Mutations in a nanobody against a bacterial DUF952 protein

The target is a bacterial DUF952 domain-containing protein: MLIYHVVKKCKWRLCEEGEDYEAESLHTEGFIHCSFQFQLEDVLRRYFADERKVIILHVNSFLLRSEIIVEPATNGEFYPHVYGRINRSAIIKVEERTIFFDAREF

The starting binder is a nanobody, numbered sequentially along its chain: EVQLVESGGGLVQPGGSLRLSCAASGFTLSDYYINWVRQAPGKGLEWIGRIFDDGSTRYNPSLQSLVTISRDNSKNTLYLQMNSLRAEDTATYYCARKEYFNPEKSYWGQGTTVTVSS

All structures and outcomes here are computed predictions, not measurements.

If F101Y is introduced into the binder, predicted binding stays about the same. In CDR3, F101 rests against target Y47 and Y79, whereas tyrosine meets target H33, Y47 and F48. Either ring apparently finds partners in this aromatic patch. The starting design remains the baseline.

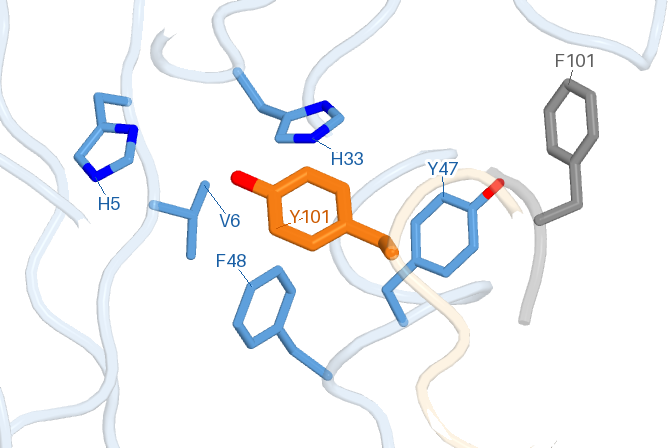
F101Y near target H33, Y47 and F48, with the old binder laid onto the new pose, the old side chain gray, the new one orange and target residues blue. Here and below, any dashes link polar atoms that lie close in one sampled model; the text counts only contacts that most of the models share.

If the binder is edited by Y32L and P103I, it is predicted to bind less strongly. Y32 in CDR1 only grazes target T74, and P103 in CDR3 has no consistent contact. The candidate cannot be placed reliably on the target, a result these sparse contacts do not explain.

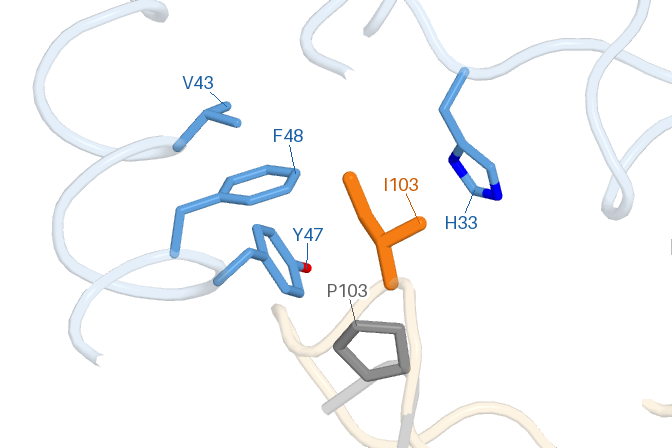
P103I with target H33, V43, Y47 and F48.

D31S makes predicted binding weaker. This CDR1 aspartate only brushes target T74, yet with serine the binding pose becomes uncertain. Again the contacts offer no clear reason.

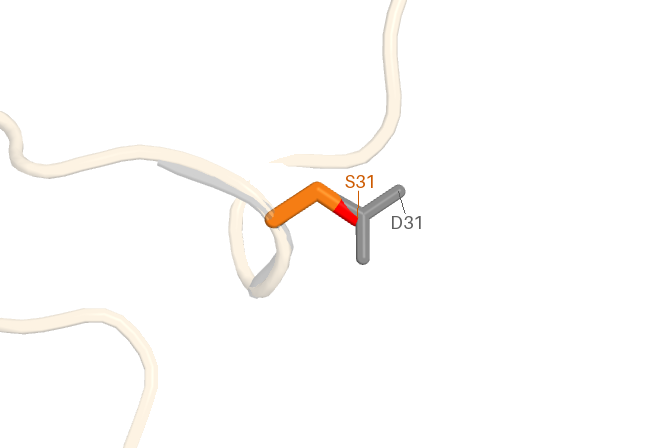
D31S, with no target residue close enough to be drawn.

If R50T is introduced into CDR2, binding is expected to weaken greatly. R50 forms a salt bridge with target E71, hydrogen-bonds to target Y83 and the E29 backbone, and lies against target F31. Threonine is probably too short to reach these partners, and it has no charge. No dependable pose emerges.

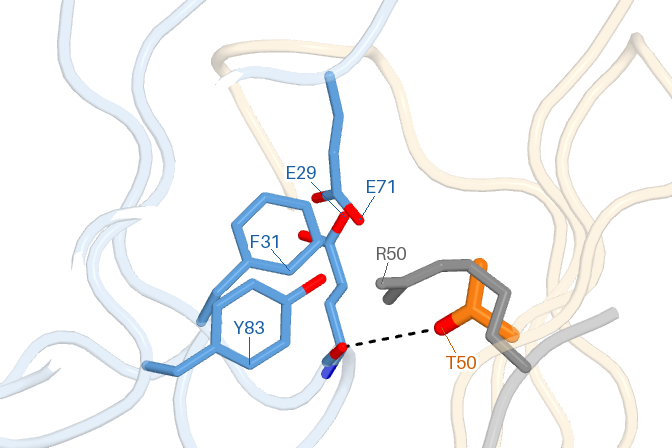
R50T with target E29, F31, E71 and Y83.

Edited by Y100D, the binder is predicted to bind far more strongly. The CDR3 tyrosine packs against target H33, A73 and Y79. Aspartate instead sits against target A73 and T74, hydrogen-bonding to both the backbone and the side chain of T74. A compact acceptor seems to suit this loop better than a bulky ring. This candidate becomes the baseline.

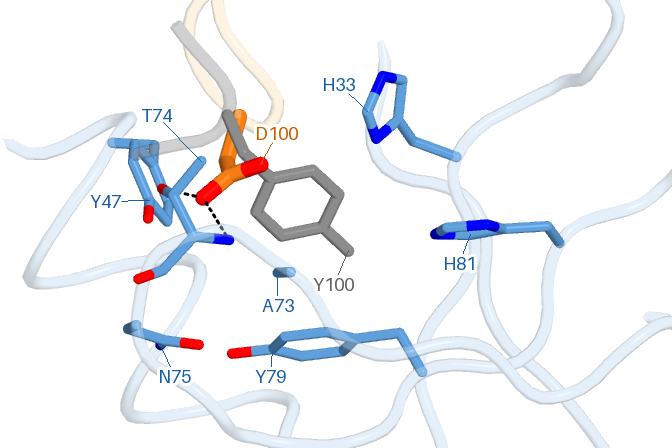
Y100D with target H33, A73, T74 and Y79.

E104Y makes predicted binding far weaker. E104 in CDR3 forms a salt bridge with target K8, which tyrosine exchanges for packing against target H33, Y47 and F48. Elsewhere, binder K98 gains a salt bridge to target E29 and binder P103 meets target Y47, but R50 loses its bridge to target E71, and W47 and D100 lose some packing. The new contacts apparently cannot repay those losses.

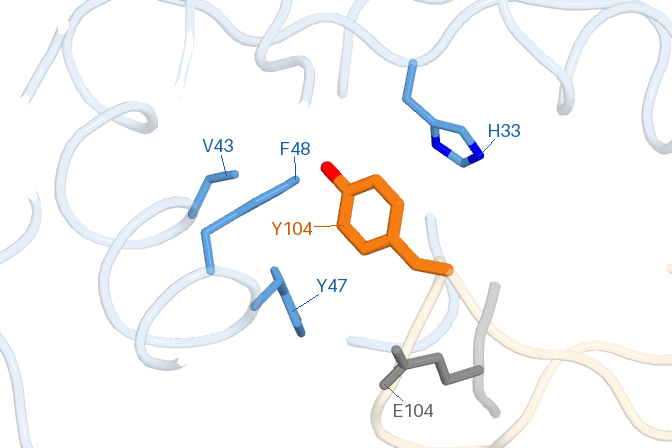
E104Y with target H33, Y47 and F48, the old binder laid onto the new pose.

If D100N and E104R are introduced together into CDR3, predicted binding weakens sharply, and the pose is uncertain. Asparagine removes the charge from the group bonded to target T74, while arginine puts a positive charge where glutamate pairs with target K8. Repulsion is plausible, but the effects of the two mutations cannot be separated.

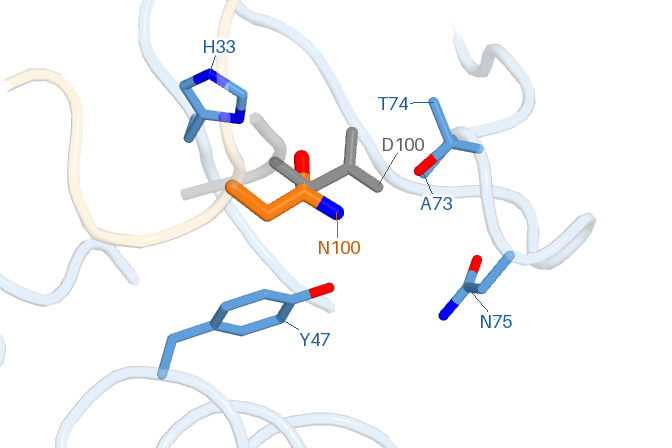
D100N with target A73, T74 and N75, the candidate laid onto the baseline pose.

With N35S, the binder is expected to bind far less strongly. N35 in CDR1 makes only glancing contact with target T28 and E29, yet the serine candidate has no reliable placement. Direct contacts do not account for so large an effect.

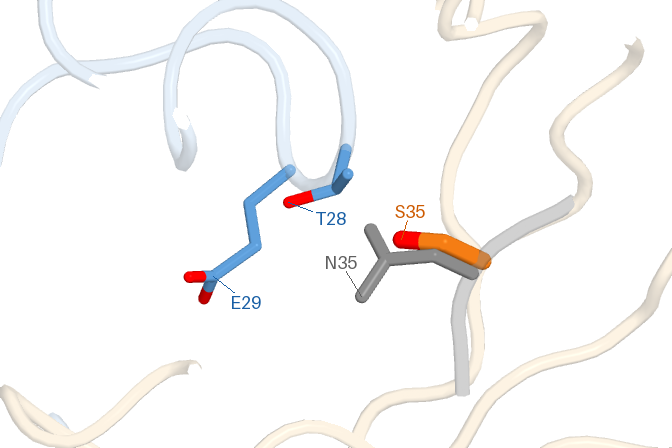
N35S with target T28 and E29.

Combining R50K with R58M makes predicted binding far weaker. In CDR2, R50 holds its polar network with target E29, E71 and Y83, while R58 lies against target I69 and Y83. Lysine keeps the charge but lacks arginine's flat array of hydrogen-bond donors, and methionine has neither. The pose is unresolved, and either mutation could be responsible.

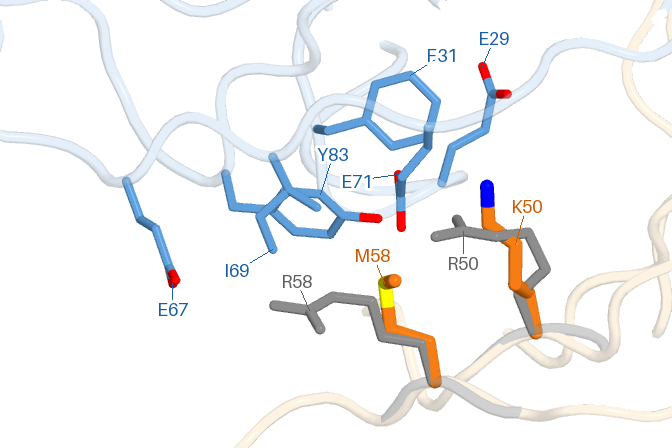
R50K and R58M with target E29, I69, E71 and Y83, the candidate laid onto the baseline pose.

If F101T is introduced, binding is predicted to weaken greatly. In this baseline, F101 nestles among target H33, C34, V43, Y47 and Y79. Threonine offers only a backbone hydrogen bond to target Y47, which binder D100 and P103 now also contact. Since tyrosine is tolerated here in the starting design, the loss of a large ring is the likely cause.

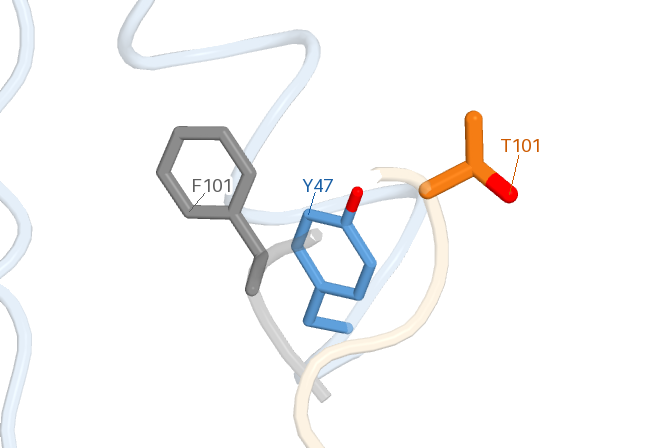
F101T with target Y47, the old binder laid onto the new pose.

If the binder is edited by N35F, it is predicted to bind far less strongly. Phenylalanine turns a marginal contact into packing against target E29 and F31. Binder L45 also reaches target T28, and the F101 backbone bonds to target H33. However, R50 loses its hydrogen bond to the target E29 backbone, and framework W108 leaves T28. With both a smaller and a larger replacement faring poorly, asparagine may help to position its neighbours.

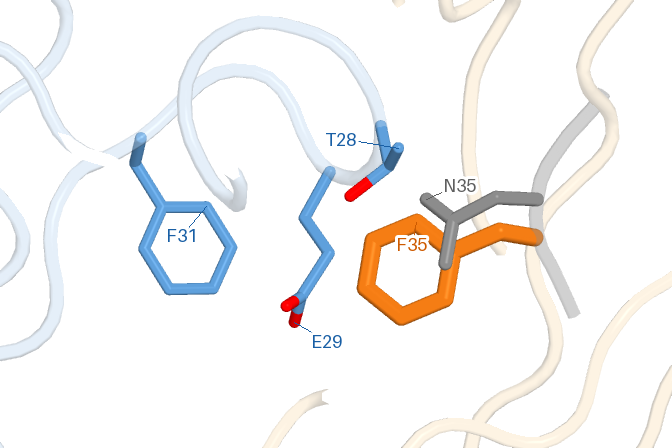
N35F with target T28, E29 and F31.

Y33M together with D100N makes predicted binding far weaker. Binder Y33 in CDR1 hydrogen-bonds to the backbone of target P72 and A73, and D100 to the adjacent target T74. Methionine has no side-chain donor, so both mutations may loosen the hold on one stretch of the target. The candidate gives no trustworthy pose, and neither mutation can be blamed alone.

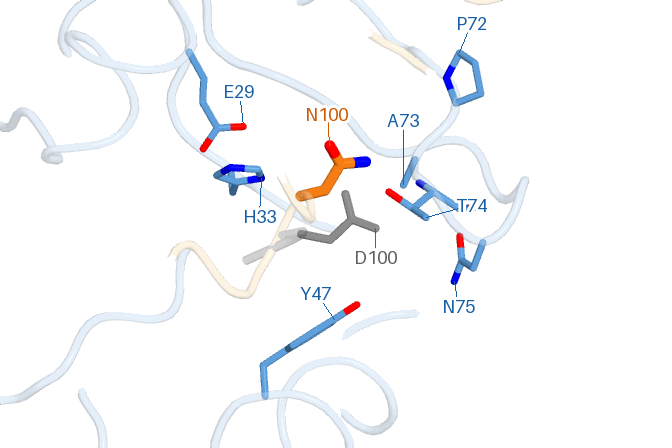
D100N with target P72, A73, T74 and N75.

If R58Y is introduced, modelled binding weakens sharply. Arginine's flexible chain lies against target I69 and Y83, close to the acidic E71. A rigid, neutral ring may match neither the shape nor the charge there, although the new pose is too uncertain to show this.

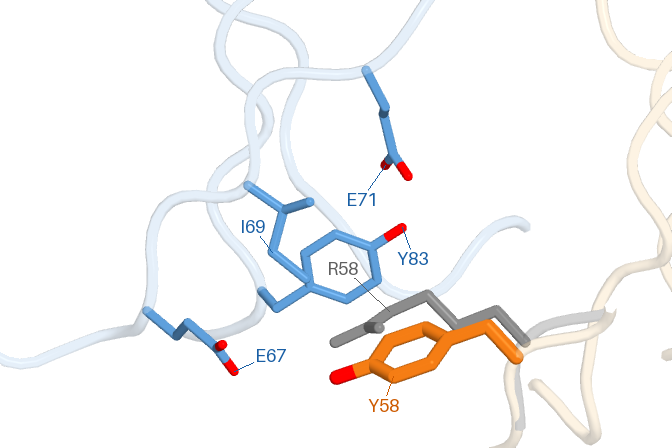
R58Y with target E67, I69, E71 and Y83.

Edited by K98Y, the binder is expected to bind more strongly. K98 in CDR3 hydrogen-bonds to target T28 and touches target E29. Tyrosine gives up that bond but spreads across target E29, F31, H33 and T74, and the broader packing probably outweighs the loss. K98Y joins Y100D in the baseline.

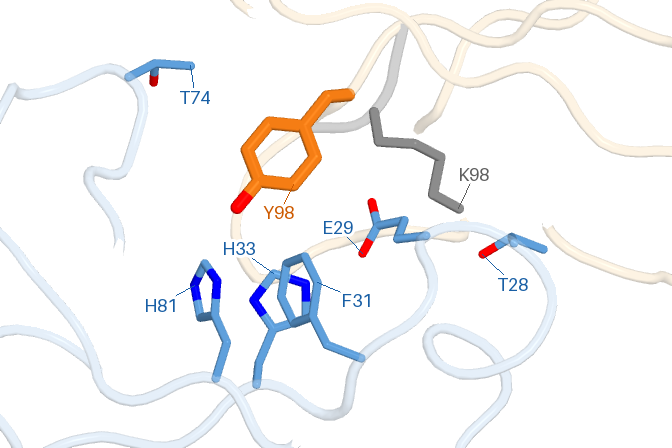
K98Y with target T28, E29, F31, H33 and T74.

R58E with Y98W makes predicted binding far weaker, leaving no settled pose. In this baseline R58 forms a salt bridge with target E71, which glutamate would be likely to repel. Tryptophan may also crowd the space that Y98 fills beside target E29 and F31, but the share of each mutation is unknown.

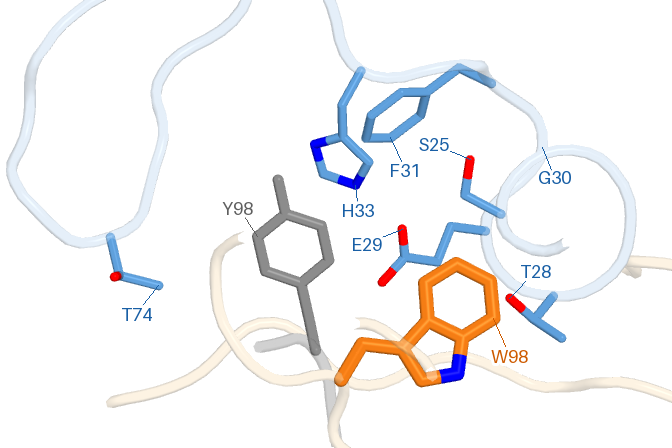
Y98W with target E29, F31, H33 and T74, the candidate laid onto the baseline pose.

If Y33H and D53N are introduced, predicted binding improves. The binder's new histidine preserves the hydrogen bonds to the backbone of target P72 and A73. In CDR2, N53 grazes target T74, where D53 has no lasting contact. Binder Y32 now packs against target T74 and binder F52 against target E71 and P72, while Y98 withdraws from target F31, H33 and T74. The pair may let CDR1 and CDR2 settle closer, though neither mutation earns the credit alone. Both enter the baseline.

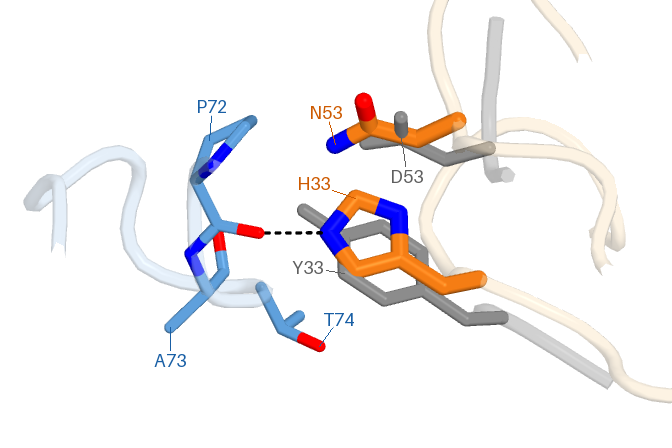
Y33H and D53N with target P72, A73 and T74.

With R58N, the binder is predicted to bind far less strongly. Asparagine hydrogen-bonds to target E71 and Y83, but gives up arginine's salt bridge to E71 and its packing against target I69, E71 and Y83. Hydrogen bonds alone seem a poor substitute for length and positive charge.

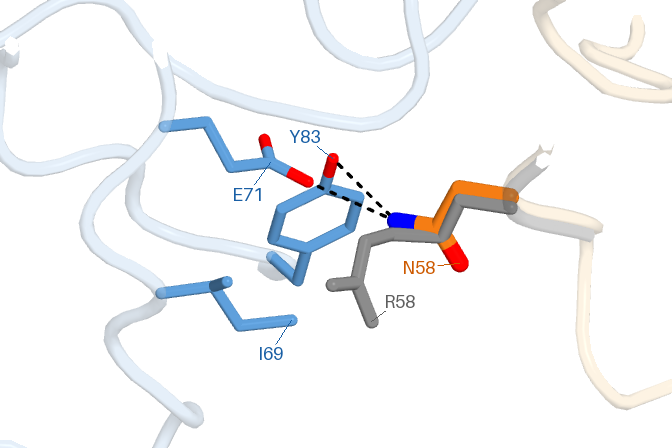
R58N with target I69, E71 and Y83.

The best design overall carries Y33H, D53N, K98Y and Y100D. It is predicted to bind far more strongly than the start, through a confidently modelled interface.

Its sequence is: EVQLVESGGGLVQPGGSLRLSCAASGFTLSDYHINWVRQAPGKGLEWIGRIFNDGSTRYNPSLQSLVTISRDNSKNTLYLQMNSLRAEDTATYYCARYEDFNPEKSYWGQGTTVTVSS

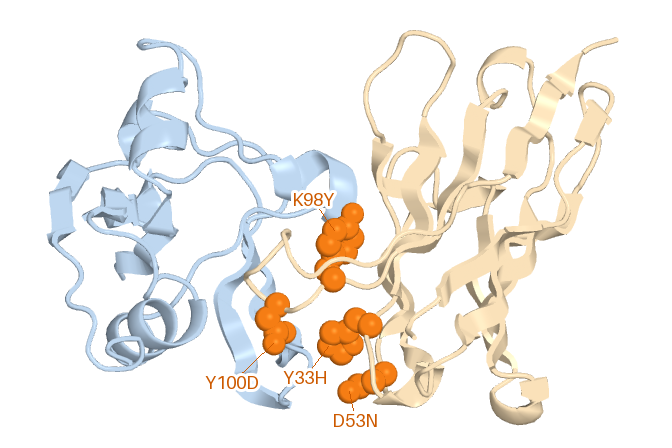
The final complex, with the target pale blue, the binder pale orange and side chains that differ from the start as orange spheres.

Against this target, the predictions favor arginines at binder positions 50 and 58, where they pair with target E71 and engage target Y83. In CDR3 they favor tyrosine at 98 against target T28 and E29, aspartate at 100 to bond with target T74, an aromatic ring at 101 for the patch around target Y47, and glutamate at 104 opposite target K8. Binder position 33 suits a ring that can donate hydrogen bonds to the target P72 and A73 backbone, with histidine accompanied by N53 faring best. The framework contributes too, although it is not varied: V37 and W108 rest on target T28, and W47 lies along target H27 to G30.

The predictions disfavor replacing either arginine, removing the ring at 101, or trading the salt bridge at 104 for aromatic packing. They also favor keeping binder N35 and D31, which matter more than their faint contacts suggest.